Q: A leucine on a loop of YhbY, a ribosome assembly RNA-binding protein from Bacillota, lies against three side chains of a nanobody. Here is the pair, each numbered sequentially rather than by an antibody scheme.

Target: MMLTKKEKNQLKKAATNLKPVVLIGKDGITQNVIQSIQQVIKKQELIKISILKTYSGLEKEELAELLASVTSSEVVFIIGRTIILYKKNKEINAYGTN

Starting binder: QVQLVESGGGSVQAGGSLRLSCAASGNLSNAQLVGWFRQAPGKEREGVAALFVEDDTAYYADSVKGRFTVSLDNAKNTVYLQMNSLKPEDTALYYCAAIWRNDDDDDDSRPQSAYWGQGTQVTVSA

What surrounds that leucine?

A: It is target L58, in a site joining loop residues such as D27 and I29 with helical ones such as I34, L66 and V70. Every structure and binding outcome here is computed rather than measured.

Q: Binder F52, in CDR2, rests against target I29, T30, Q31 and I34. Does F52Q make the binder less effective?

A: Yes, far less, by prediction. No reliable pose emerges, suggesting that a polar amide suits this largely hydrophobic patch poorly.

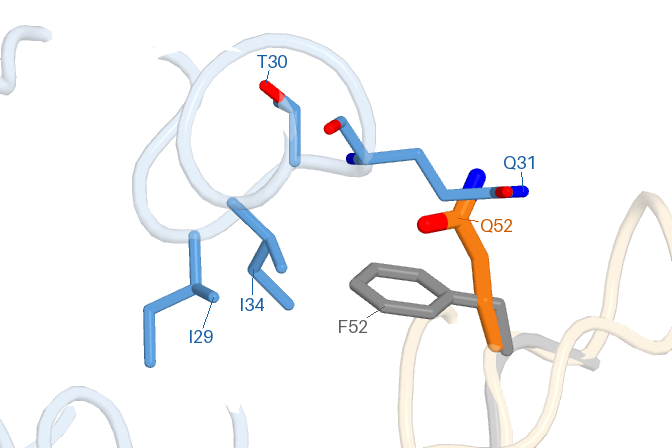
F52Q is overlaid on the earlier pose, with the old side chain gray, the new one orange, and target I29, T30, Q31 and I34 blue. The close-ups each come from a single predicted structure, whose polar contacts are dashed; the text counts only contacts that most of the models share.

Q: In the binder's CDR1, N30 has no steady contact, while Q32 hydrogen-bonds to the backbone of target D27 and I29. Is N30D+Q32L harmful or helpful?

A: Very harmful, as modelled. L32 only grazes target I29, and the binder shifts, losing its R45 salt bridge to target E62. Leucine cannot make glutamine's hydrogen bonds, but either edit could be responsible.

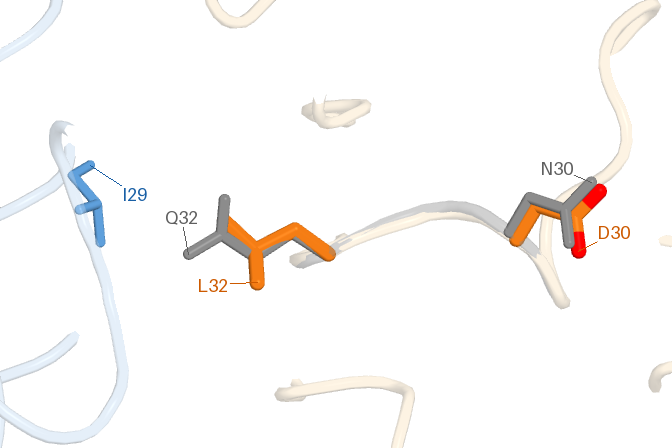
N30D+Q32L appears near target I29, with the old binder overlaid on the new pose.

Q: Returning to binder F52 and its patch around target I29, is binding better with F52I?

A: Yes, predicted binding improves, making this the best design so far. I52 contacts target I29 and T30. Binder R101 gains a salt bridge to target D27, while binder Q32 and D55 lose hydrogen bonds. A smaller, still hydrophobic side chain may let the loops settle better.

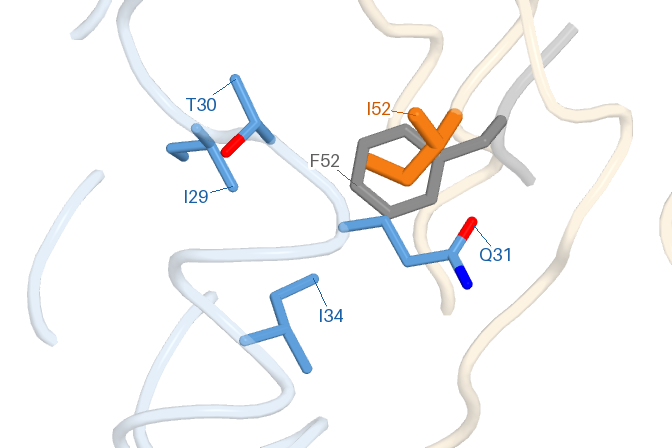
F52I is shown with target I29, T30, Q31 and I34.

Q: With F52I carried forward, binder A114 in CDR3 sits against target G57 and L58. Is binding impaired by A114G?

A: Yes, severely in the prediction, which finds no dependable pose. Glycine probably removes useful methyl packing and loosens the loop.

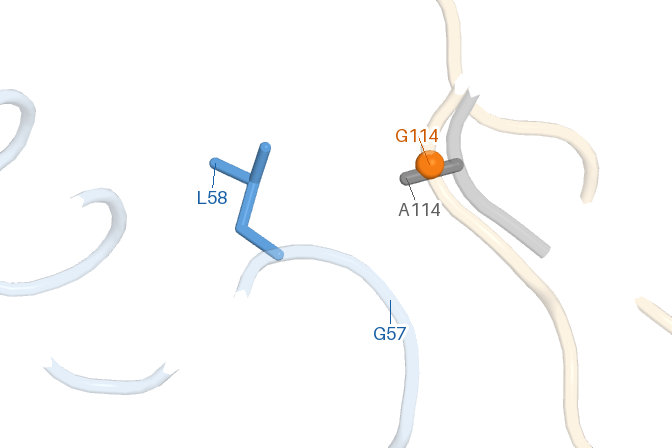
A114G is overlaid on the earlier pose beside target G57 and L58.

Q: Binder Q32 now only brushes target D27, as binder P111 does target S56. Does Q32N+P111K make the binder less effective?

A: No, it is predicted to be more effective, and both edits carry forward. N32 has no steady contact and K111 still just brushes target S56, so contacts don't explain the gain.

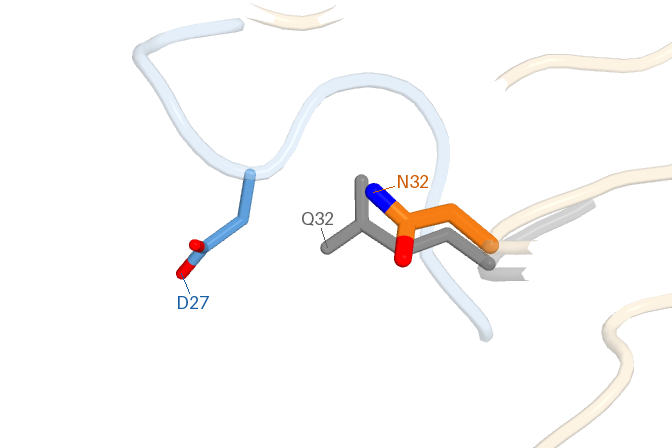
Q32N is shown near target D27.

Q: Binder L33, in CDR1, leans on target I29 and L66. Is L33V harmful or helpful?

A: Strongly harmful to predicted binding. V33 keeps target I29 but loses L66, so valine may be too short despite being hydrophobic.

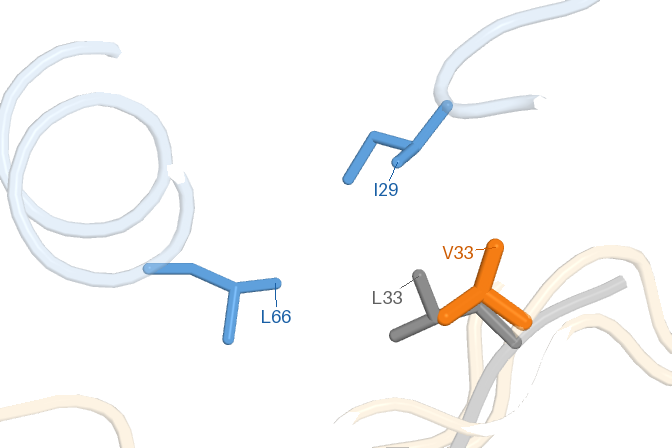
L33V is shown with target I29 and L66.

Q: Binder Q112, in CDR3, hydrogen-bonds to the backbone of target K26 and D27, with further backbone-mediated bonds to S56 and G57. Is binding better with Q112A?

A: No, it is computed to be far worse, with no trustworthy pose. Alanine lacks the amide that apparently fastens CDR3 to the target's K26 loop.

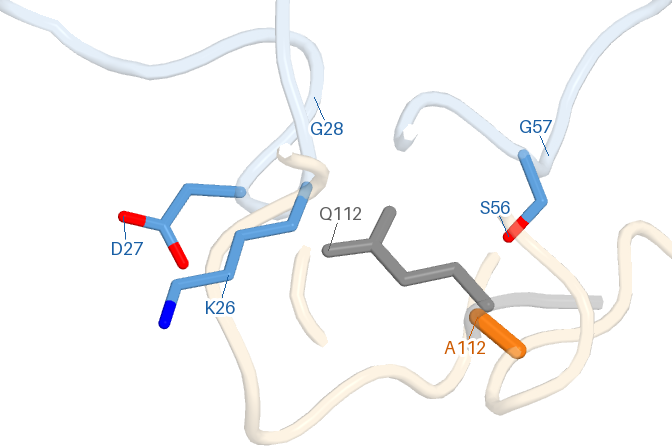
Q112A is overlaid on the earlier pose among target K26, D27, G28, S56 and G57.

Q: Binder T57, in CDR2, hydrogen-bonds to target Q31, and binder A114 meets target G57 and L58. Does T57L+A114E impair binding?

A: Yes, greatly, as modelled, and placement becomes uncertain. Leucine removes a hydroxyl, while glutamate brings bulk and negative charge near target L58 and E62. Either could hurt.

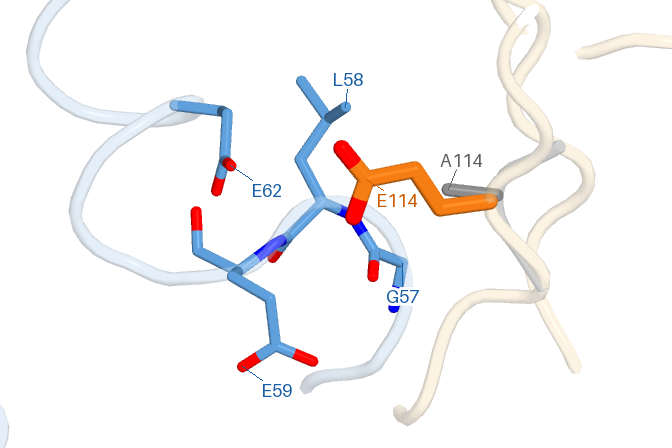
A114E is overlaid on the earlier pose near target G57, L58, E59 and E62.

Q: In CDR3, binder I99 presses on target L58, and binder K111 skims target S56. Does I99V+K111P make the binder less effective?

A: No, more effective by prediction, and this becomes the best design so far. V99 and the restored P111 keep those contacts, while binder L33 loses target L66. Valine may fit more comfortably, but neither edit is isolated. Losing L66 is evidently tolerable, so it may not fully explain L33V.

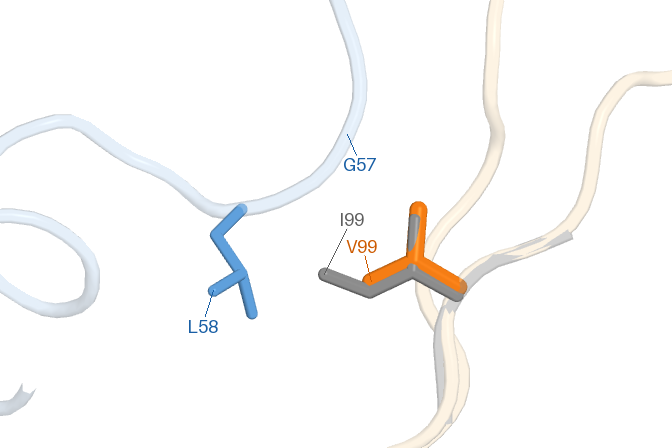
I99V is shown with target G57 and L58.

Q: Binder D55, in CDR2, lies against target Q31, and binder V99 against target L58. Is D55T+V99F harmful or helpful?

A: Very harmful in the prediction, leaving no convincing pose. The ring may crowd target L58, though D55T could contribute.

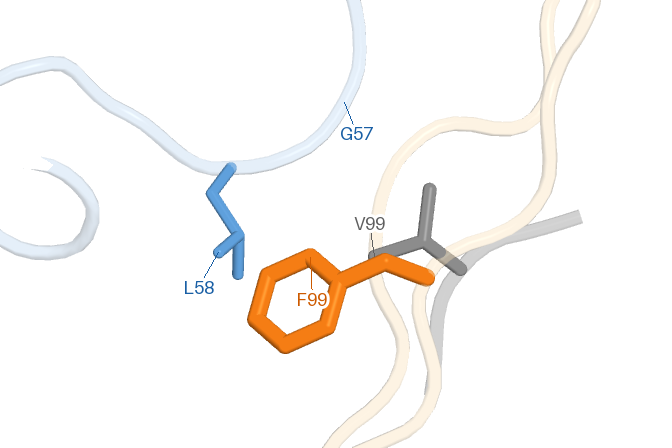
V99F is overlaid on the earlier pose beside target G57 and L58.

Q: Binder S113, in CDR3, hardly reaches target G57. Is binding better with S113N?

A: No, predicted binding is about the same, so serine stays. N113 is just as peripheral, which probably explains the tolerance.

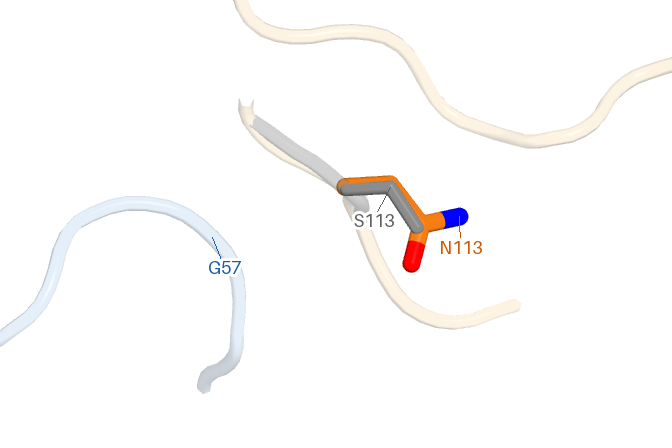
S113N is shown near target G57.

Q: Binder I52 now contacts target I29, T30 and I34, while binder P111 grazes target S56. Is binding impaired by I52T+P111D?

A: Yes, heavily, as computed, with no reliable pose. A polar residue at 52 echoes F52Q, but the added charge at 111 could also matter.

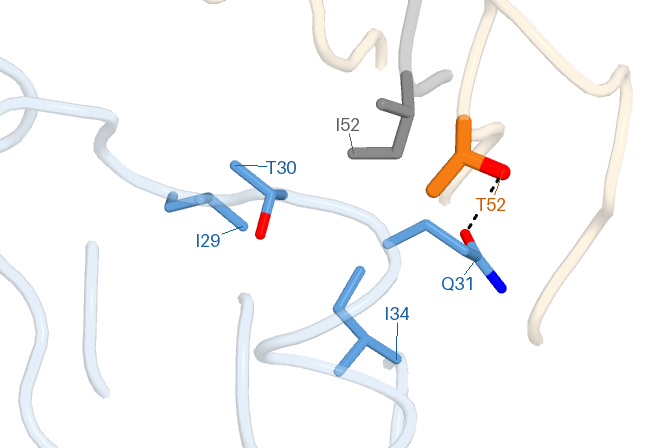
I52T is shown with target I29, T30, Q31 and I34.

Q: Does P111G alone, replacing that proline at the edge of target S56, make the binder less effective?

A: No, it is expected to be about equally effective, and proline stays. G111 lightly touches target T54 and S56, and the ring appears dispensable.

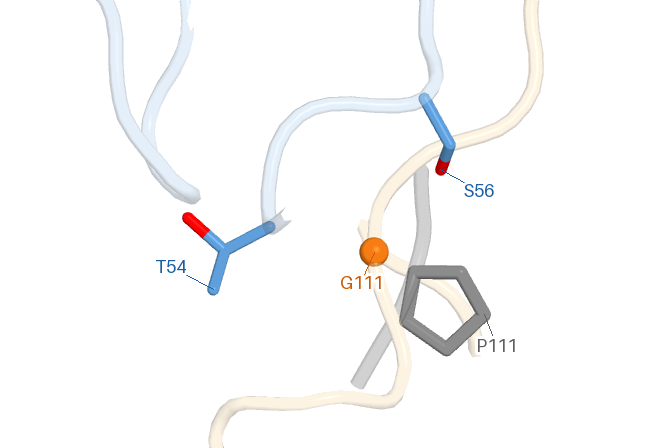
P111G is shown near target T54 and S56.

Q: Back at binder S113, with its faint contact to target G57, is S113T harmful or helpful?

A: Roughly neutral, as modelled, and it isn't kept. T113 still skims target G57, while binder A114 loses its packing there, suggesting that contact is secondary.

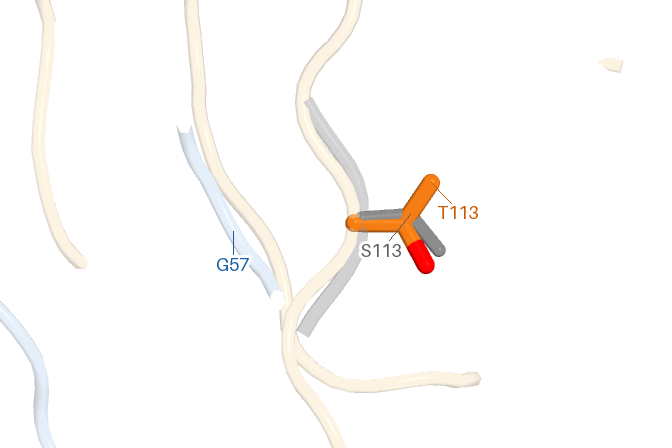
S113T is shown near target G57.

Q: Binder Y59, in CDR2, covers target I34 and V70. Is binding better with Y59N?

A: No, the prediction is far worse. N59 still touches target V70 and hydrogen-bonds to its backbone and to target Q38, but leaves I34. The pose shifts, and binder A50 loses target L66. New hydrogen bonds apparently cannot replace the ring's broad packing.

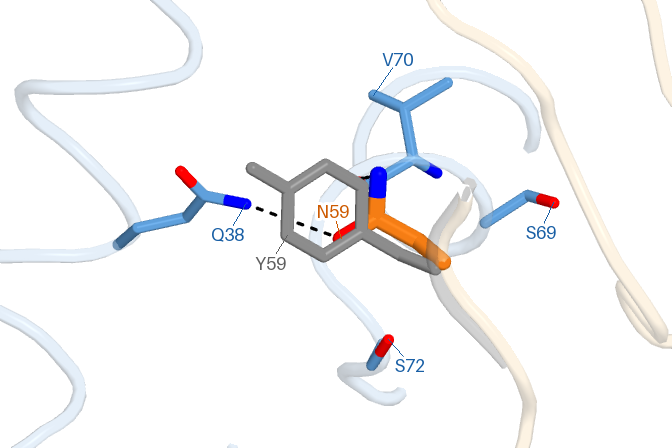
Y59N appears with target Q38, S69, V70 and S72, with the old binder overlaid on the new pose.

Q: Binder D108, in CDR3, just brushes target K26. Is binding impaired by D108T?

A: No, predicted binding is preserved, though the edit isn't kept. T108 has no steady contact, and the lost charge probably contributes little.

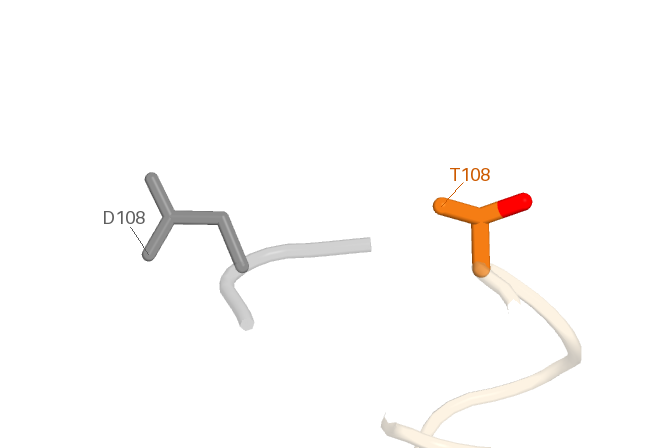
D108T appears with the old binder overlaid on the new pose and no target residue close enough to draw.

Q: Binder I52 meets target I29, T30 and I34, and binder Q112 bonds to target K26, D27, S56 and G57. Does I52K+Q112A make the binder less effective?

A: Yes, far less by prediction, with no credible pose. Q112A is damaging alone in an earlier candidate, so lysine's share is unclear, although charge probably suits that patch poorly.

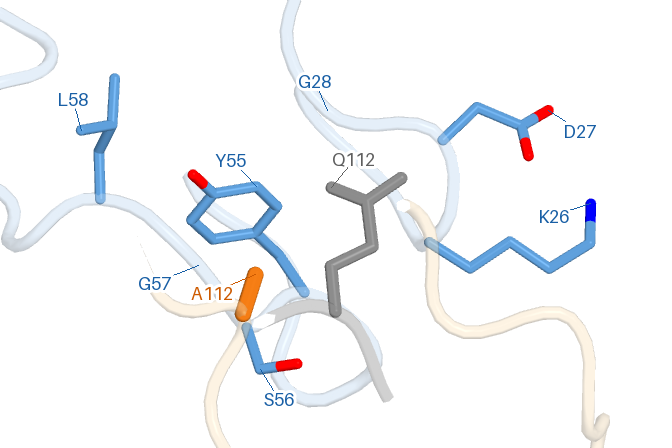
Q112A is overlaid on the earlier pose near target K26, D27, G28, S56 and G57.

Q: Which candidate is best overall?

A: The one carrying Q32N+F52I+I99V. It has a confidently modelled interface and is predicted to bind far better than the start.

Its sequence is: QVQLVESGGGSVQAGGSLRLSCAASGNLSNANLVGWFRQAPGKEREGVAALIVEDDTAYYADSVKGRFTVSLDNAKNTVYLQMNSLKPEDTALYYCAAVWRNDDDDDDSRPQSAYWGQGTQVTVSA

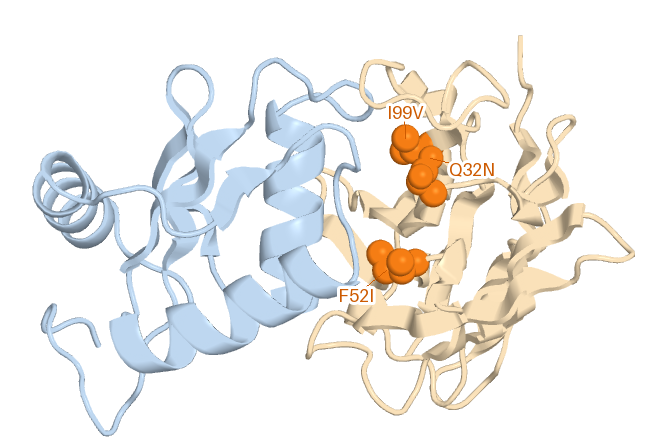
The whole final complex shows the target pale blue, the binder pale orange and the side chains that differ from the start as orange spheres.

Q: What does this target want from a binder?

A: The predictions favor hydrophobic side chains of well-matched size: binder L33 and I52 against target I29, aromatic Y59 over target I34 and V70, and compact V99 and A114 against target L58. They also favor glutamine at binder 112, linking two target loops through hydrogen bonds. In the modelled framework, F37 and W116 add packing and R45 forms a salt bridge with target E65, though no candidate tests them.

The predictions argue against polar residues at binder 52 and against trimming 33, 59, 112 or 114. Bulk at 99 and charge at 114 also look unfavorable, but only in paired edits. Binder 108, 111 and 113 sit at the rim and appear to offer the most freedom.